# Designing an antibody against a DUF721 domain-containing protein

The target is a DUF721 domain-containing protein from Candidatus Kerfeldbacteria, possibly just one domain of it. Its site is helical and mixes hydrophobic side chains with lysines and glutamates. The binder is an antibody Fv, a pair of heavy-chain and light-chain variable domains.

Target sequence: MTIQKIGNLLEGAIKRAGIQQKLTAAQIIQDFKNIAVETWGRQVLERVKPRYLRGGVLTIQVKDSVYAAELKLKEKKIVKIINSKYNKAAIKSLRFQIR

Starting antibody: VH: QVQLPESGPRLVKPSETLSLTCSVSGESINTARFFWTWIRQHPGKGLEWIGNIDYTGVTDYSPSLKTRLTISIDTSKNQFYLRLNSATAADTAVYYCARVPFFHLPPGGDPNNKEVWGQGTTVTVSS VL: DIVMTQSPLSLPVTPGEPASISCRSSQSLLDSNSLAELDWYLQKPGQSPQLLIYLVSNRASGVPDRFSGSGSGTYFTLKISRVEAEDVGVYYCMQDLDDVPTFGQGTKVEIK

The predicted pose of the binder on its target:
Amino acid sequence: MTIQKIGNLLEGAIKRAGIQQKLTAAQIIQDFKNIAVETWGRQVLERVKPRYLRGGVLTIQVKDSVYAAELKLKEKKIVKIINSKYNKAAIKSLRFQIR
Amino acid sequence: QVQLPESGPRLVKPSETLSLTCSVSGESINTARFFWTWIRQHPGKGLEWIGNIDYTGVTDYSPSLKTRLTISIDTSKNQFYLRLNSATAADTAVYYCARVPFFHLPPGGDPNNKEVWGQGTTVTVSS
Amino acid sequence: DIVMTQSPLSLPVTPGEPASISCRSSQSLLDSNSLAELDWYLQKPGQSPQLLIYLVSNRASGVPDRFSGSGSGTYFTLKISRVEAEDVGVYYCMQDLDDVPTFGQGTKVEIK
Repeated sequence: MTIQKIGNLLEGAIKRAGIQQKLTAAQIIQDFKNIAVETWGRQVLERVKPRYLRGGVLTIQVKDSVYAAELKLKEKKIVKIINSKYNKAAIKSLRFQIR
Repeated sequence: QVQLPESGPRLVKPSETLSLTCSVSGESINTARFFWTWIRQHPGKGLEWIGNIDYTGVTDYSPSLKTRLTISIDTSKNQFYLRLNSATAADTAVYYCARVPFFHLPPGGDPNNKEVWGQGTTVTVSS
Repeated sequence: DIVMTQSPLSLPVTPGEPASISCRSSQSLLDSNSLAELDWYLQKPGQSPQLLIYLVSNRASGVPDRFSGSGSGTYFTLKISRVEAEDVGVYYCMQDLDDVPTFGQGTKVEIK
């Protein structure tokens, strides 16, 4: 059995057992932070702060309406990218709070 | 400077698979900054979005093409691909690949945060 | 799919005069957060399309301020306050409300 085939079997078992679900909220918040830093640079985290995941909705605090508008335009793409890492609908949507 | 040349067969027979390659040069395709897009321009009818893919392999497809369409990416070759099965004359078009920024408003005014399109390649589906 | 209908399809212009292009969508481009993804592209002769206006009214980097966009709901307008010879080409509106972009059929702007 090749290393790649062992890796595929192990990944499948982890997803099937669902053992990641309780730790998933913290990882989803980190995944969003990583996406934001990669696309906008580290200073974006002063203006865009993911806060919590509740009922499939990731709540994100934003300081400026321009950041909210840009993020909302890409909401479905961001949700798809995050969910692809979990092989399920780990989040349903993003919610923005301007503060 | 970033360039996105399209390549592949320019003549495709009906029912065969239309396959195109976009070769990205001047930057790495392995980045969250952009998504990688296929668009076509029909003779006399204008532009039609086909689909896109990000560096992790997440795709969005046009609903009208989805059942025949595969877009894939190979970050090691710095390329992404279009496959459209069961070609018909309606698939005759100029095909463009494009690099589209994830966000239009660049932080810090980065001049490289813009759309870049290839020059286009004409594909004819002829019976 | 959301159908985008442009008017006029052909627009002959005199340099120095204003020009206006309209775009109508088959359904409202407002989502639950009242955002509209309506963009304008220009394809100059012999070139690939280039982004001109995004989010209804924001000019892309390097776009002159004689270009302006406006509108809401189902009706949107691109205006050129004083047409220049370099503004000739085909203008397209595009919507991207649900990550399935669709384009208008294009408006060819040319010097009379």

Every structure here is computed, and each outcome comes from comparing predicted interfaces, with nothing measured. Residues are numbered sequentially along each chain shown, not by an antibody scheme. Binder residues are marked heavy-chain or light-chain, and unmarked ones belong to the target. Each design is built on and compared with the current lead, initially the starting antibody.

1. What happens with heavy-chain D54Y and D60E, both in CDR-H2? Predicted affinity rises sharply, and this design becomes the current lead. The aspartate at heavy-chain 54 only grazes I81, whereas tyrosine rests against it, plausibly a better partner for a hydrophobic side chain. At heavy-chain 60, glutamate keeps the salt bridge to K77 and lies along that lysine, but gives up the bridge to K80. The swaps arrive together, so neither gets sole credit.

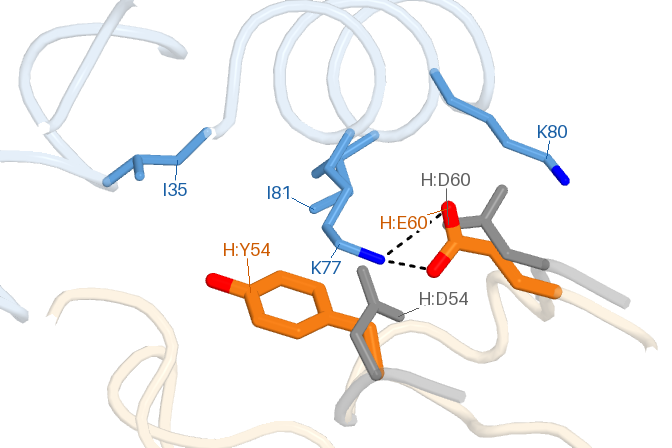
Heavy-chain D60E and D54Y near target I35, K77, K80 and I81, with old side chains gray, new ones orange and target residues blue. Only one of the repeated predictions is pictured each time, with dashes for its possible hydrogen bonds; the text counts only contacts that most of the models share.

2. How does the antibody fare with heavy-chain T56V and P106S plus light-chain L35P and P101A? It gains predicted affinity, and all four swaps carry forward. Heavy-chain V56 meets I81 where threonine had no lasting contact, and heavy-chain Y54 adds a hydrogen bond to K77. These gains may outweigh losses in CDR-L1, where light-chain P35 only brushes L73 in place of leucine's packing against A69 and L73. Heavy-chain S106 skims W40, and light-chain 101 stays off the target.

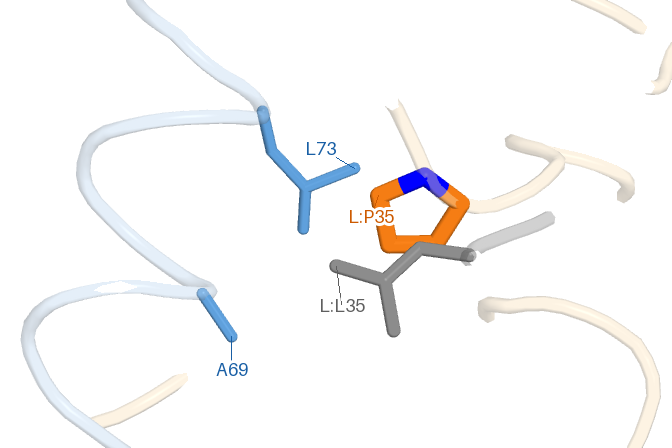
Light-chain L35P beside target A69 and L73.

3. What follows from heavy-chain P107S and light-chain D99N? Predicted affinity falls steeply, so the current lead stays. In CDR-H3, serine loses proline's contact with W40, and the heavy-chain L105 backbone loses its hydrogen bond there too. In CDR-L3, neutral asparagine trades salt bridges with K77 and K80 for a hydrogen bond to K77. The lost packing, the lost charge or both could be responsible.

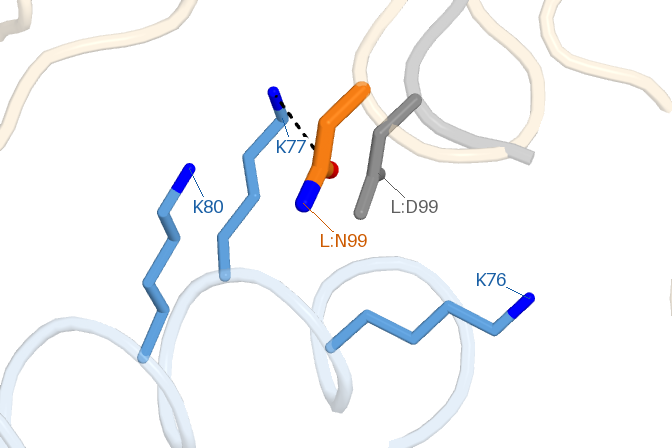
Light-chain D99N with target K76, K77 and K80.

4. Where do heavy-chain N30E and R33D, with light-chain E37D and D96E, take the design? Its predicted affinity drops far below the current lead's. In CDR-H1, heavy-chain D33 keeps little of arginine's packing against E38 and T39, and heavy-chain E30 loses a faint contact with E38. Placing two acids near that glutamate may cause repulsion. Light-chain D37 only grazes L73, and light-chain E96 finds no steady partner here.

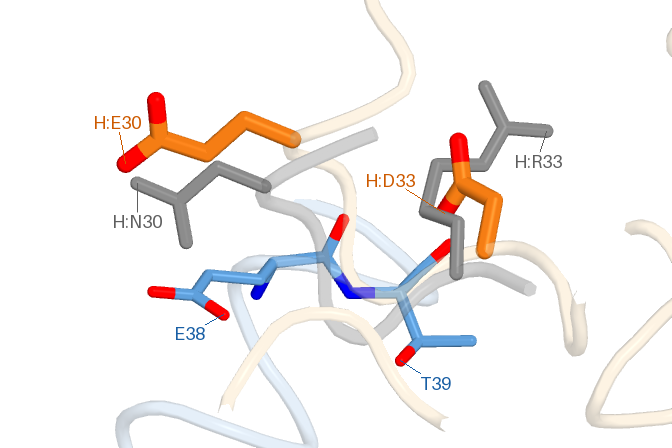
Heavy-chain R33D and N30E near target E38 and T39.

5. What do heavy-chain Y54Q and V58Y do? They lower predicted affinity and are dropped. Heavy-chain Y58 reaches beyond valine's contact with K80 to I81 and S84. However, heavy-chain Q54 keeps only I81, losing tyrosine's packing and hydrogen bond with K77, and heavy-chain E60 loses the salt bridge to K80 that it makes in the current lead. The wider reach apparently does not repay these losses.

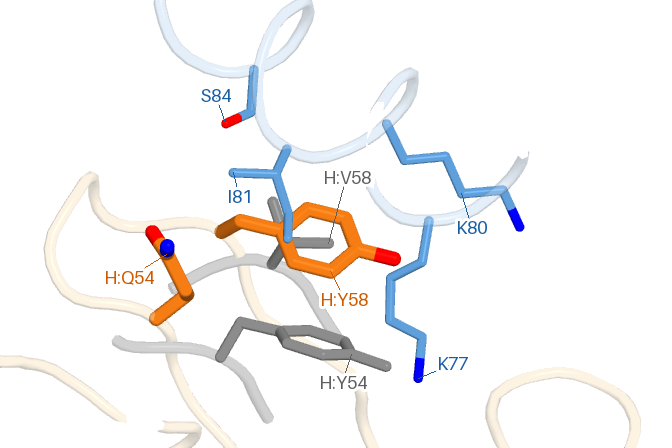
Heavy-chain V58Y and Y54Q with target K77, K80, I81 and S84.

6. How do light-chain D96E and A101T, both in CDR-L3, turn out? Predicted affinity rises, making this design the current lead. Glutamate is one carbon longer than aspartate and turns a marginal contact with K77 into a salt bridge, while light-chain 101 has no steady contact before or after. Reach is the likely explanation, but context seems to matter, since the same glutamate forms no bridge in design 4.

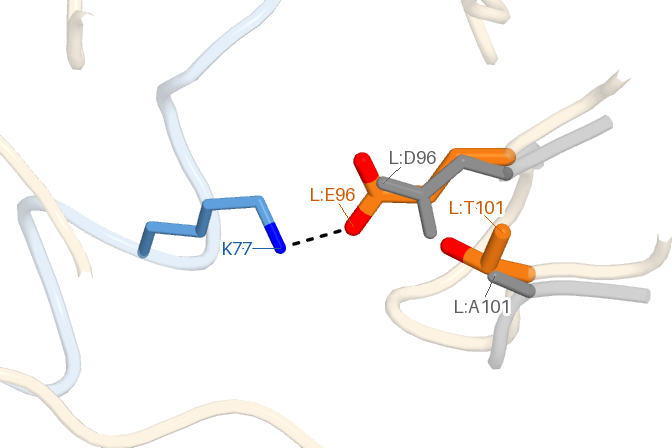
Light-chain D96E and A101T shown with target K77.

7. What comes of heavy-chain Y55F, F103W and L105G together with light-chain P35K? A large fall in predicted affinity rules them out. Heavy-chain W103 keeps phenylalanine's contacts and adds a hydrogen bond to T39. Heavy-chain G105, lacking a side chain, gives up V66, Y67 and E70, including a backbone hydrogen bond to E70. Light-chain K35 leaves K72 and L73, and heavy-chain F55 loses tyrosine's faint contacts. The missing packing probably contributes.

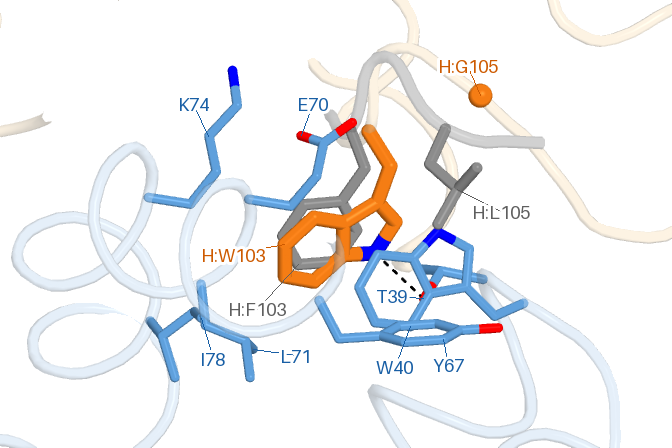
Heavy-chain F103W and L105G among target T39, W40, Y67, E70, L71, K74 and I78.

8. What if heavy-chain F103Q is paired with light-chain D98E? Predicted affinity falls sharply, and neither swap is kept. Light-chain 98 bridges to K76 with either acid, which points toward the heavy-chain swap. Glutamine hydrogen-bonds to W40 and the T39 backbone but abandons phenylalanine's contacts with E70, L71, K74 and I78. Polar bonds seem a poor substitute for a ring in this largely hydrophobic pocket.

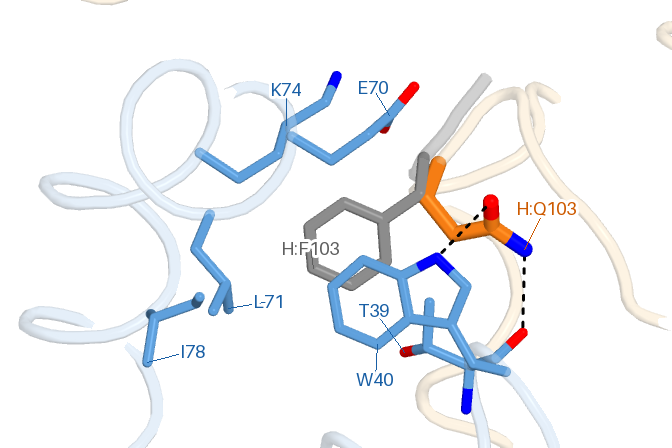
Heavy-chain F103Q amid target T39, W40, E70, L71, K74 and I78.

9. How does a design with heavy-chain Y54N, Y55F, F102I and P107D compare? Its predicted affinity is far lower, and the current lead stands. The antibody cannot be placed reliably on the target, so the new contacts are unknown. The swaps replace side chains that rest against W40, K74, K77, I78 and I81 in the current lead, which may remove too much support at once.

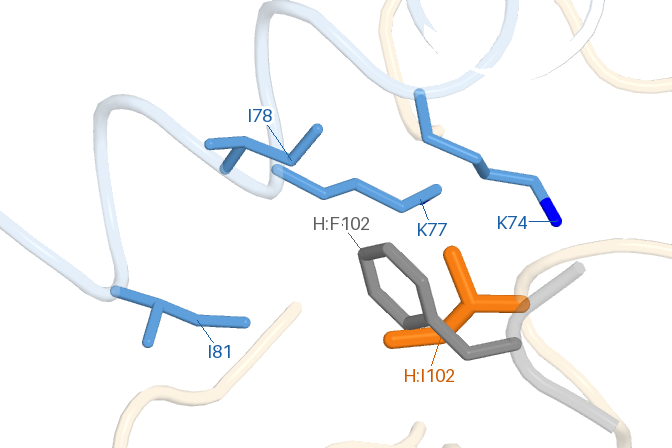
Heavy-chain F102I, with the variant laid onto the earlier design's pose, beside target K74, K77, I78 and I81.

10. What results from heavy-chain Y55S, F102V and H104Y with light-chain S32F? Predicted affinity declines, so these are set aside. Heavy-chain V102 keeps the backbone hydrogen bond to K74 but loses the ring's packing against K74, K77, I78 and I81, presumably because it is too short. Heavy-chain Y104 adds contacts with L73 and K74, apparently without compensating. The other two positions have little contact either way.

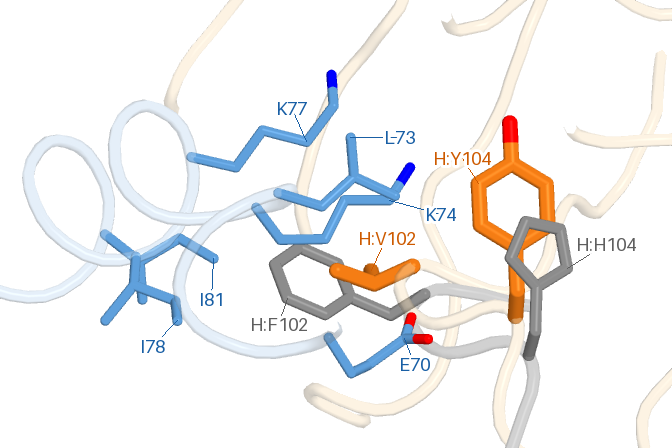
Heavy-chain F102V and H104Y with target E70, L73, K74, K77, I78 and I81.

11. Which way do heavy-chain P107L and light-chain E96Q move predicted affinity? It falls, leaving the current lead in place. Leucine is hydrophobic yet misses proline's contact with W40, suggesting that shape matters there. Glutamine has glutamate's length without its charge, and the salt bridge to K77 disappears, although light-chain E37 gains one to K74.

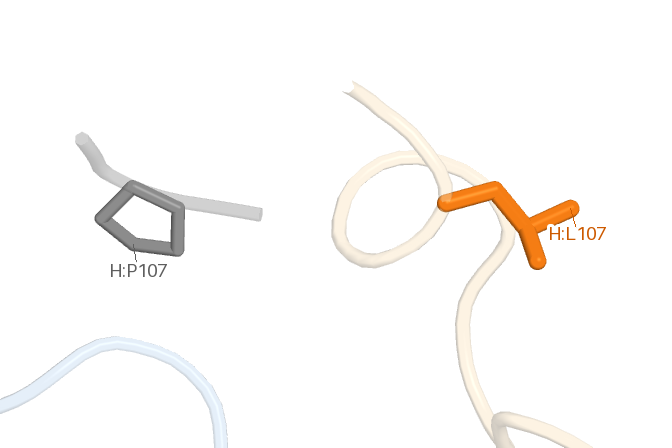
Heavy-chain P107L, with the old binder laid onto the new pose and no target residue near enough to draw.

12. What is the effect of heavy-chain H104K and L105W? Predicted affinity holds about level, and the current lead is retained. Tryptophan covers V66, Y67 and E70 as leucine does and adds packing against W40, but both positions lose their backbone hydrogen bonds to E70. The gains and losses may roughly cancel.

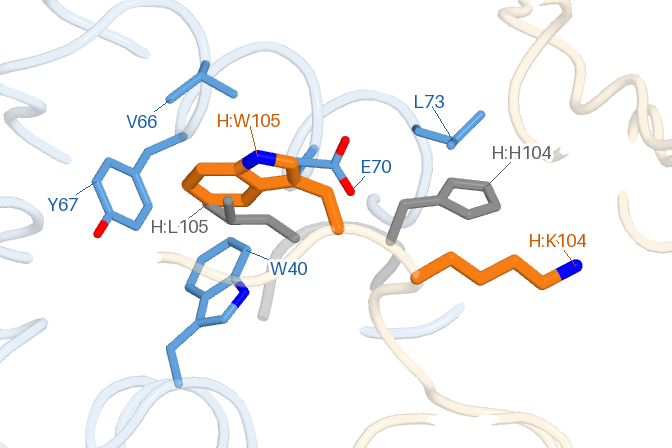
Heavy-chain L105W and H104K near target W40, V66, Y67, E70 and L73.

13. How about heavy-chain F103Y with light-chain A36L? The design loses predicted affinity and goes no further. Tyrosine keeps most of phenylalanine's contacts but not I78, perhaps because its hydroxyl fits the pocket poorly. Light-chain L36 also loses alanine's slight touch on L73, so the cause is not isolated.

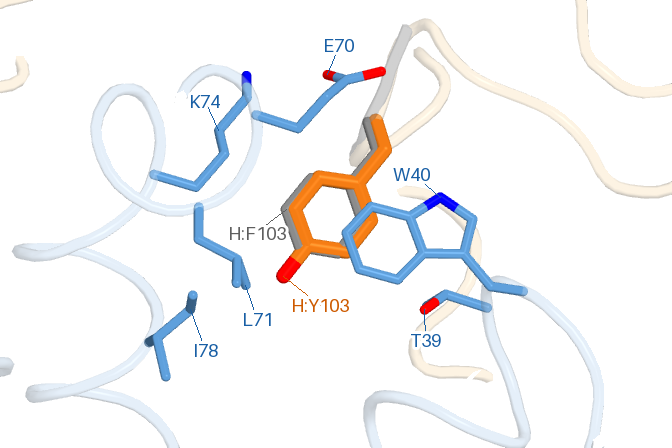
Heavy-chain F103Y among target T39, W40, E70, L71, K74 and I78.

14. What changes with heavy-chain R33F and light-chain S32P? Predicted affinity goes down, and both swaps are discarded. Phenylalanine stays against T39 but leaves E38, whose negative charge may suit arginine better, though no salt bridge is modelled there. Light-chain P32 loses serine's glancing contact with K72.

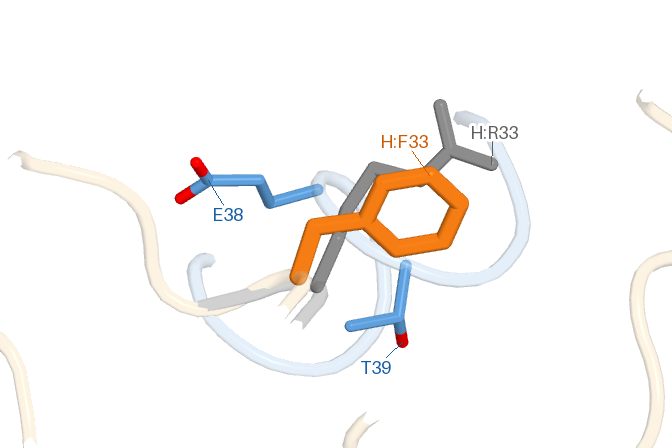
Heavy-chain R33F beside target E38 and T39.

15. How do heavy-chain P107A and light-chain P35L fare? Predicted affinity falls below that of the current lead. Alanine, like serine and leucine before it, misses W40. Restoring leucine at light-chain 35 exchanges contacts with K72 and L73 for A69. Either proline may help hold its loop in shape, but this design cannot separate them.

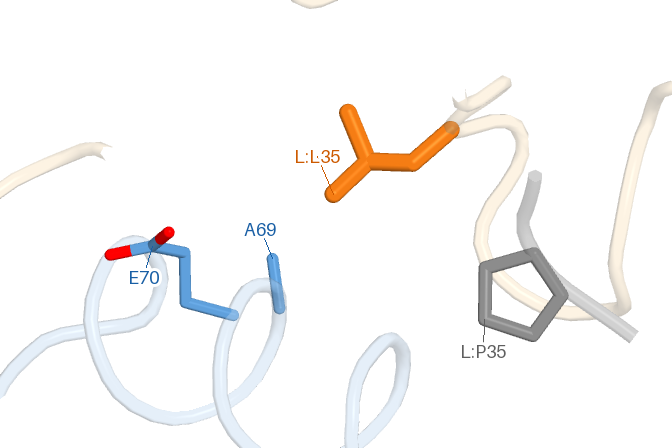
Light-chain P35L, with the old binder laid onto the new pose, near target A69 and E70.

Design 6 is the best overall, with a confidently modelled interface and predicted affinity far above the start. It carries heavy-chain D54Y, T56V, D60E and P106S, and light-chain L35P, D96E and P101T.

Final antibody: VH: QVQLPESGPRLVKPSETLSLTCSVSGESINTARFFWTWIRQHPGKGLEWIGNIYYVGVTEYSPSLKTRLTISIDTSKNQFYLRLNSATAADTAVYYCARVPFFHLSPGGDPNNKEVWGQGTTVTVSS VL: DIVMTQSPLSLPVTPGEPASISCRSSQSLLDSNSPAELDWYLQKPGQSPQLLIYLVSNRASGVPDRFSGSGSGTYFTLKISRVEAEDVGVYYCMQELDDVTTFGQGTKVEIK

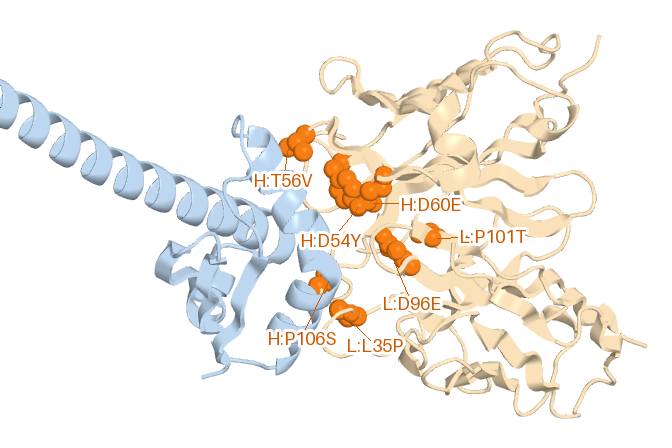
The whole final complex, with the target pale blue, the binder pale orange and side chains that differ from the start as orange spheres.

The predictions favor a hydrophobic CDR-H3: phenylalanine at heavy-chain 102 against I78 and I81, phenylalanine at heavy-chain 103 among W40, L71 and I78, a bulky residue at heavy-chain 105 over V66 and Y67, and proline at heavy-chain 107 against W40. Around that core they favor heavy-chain Y54 and V56 on I81, heavy-chain R33 beside E38, and light-chain P35 on K72 and L73. Acids at heavy-chain 60 and light-chain 96, 98 and 99 pair with the cluster of K76, K77 and K80.

Because the swaps come in groups, each single preference is an inference. Taken together, the predictions argue against shrinking the CDR-H3 core or making it polar, replacing its proline against W40, neutralizing the acids that face the lysines, and adding negative charge near E38.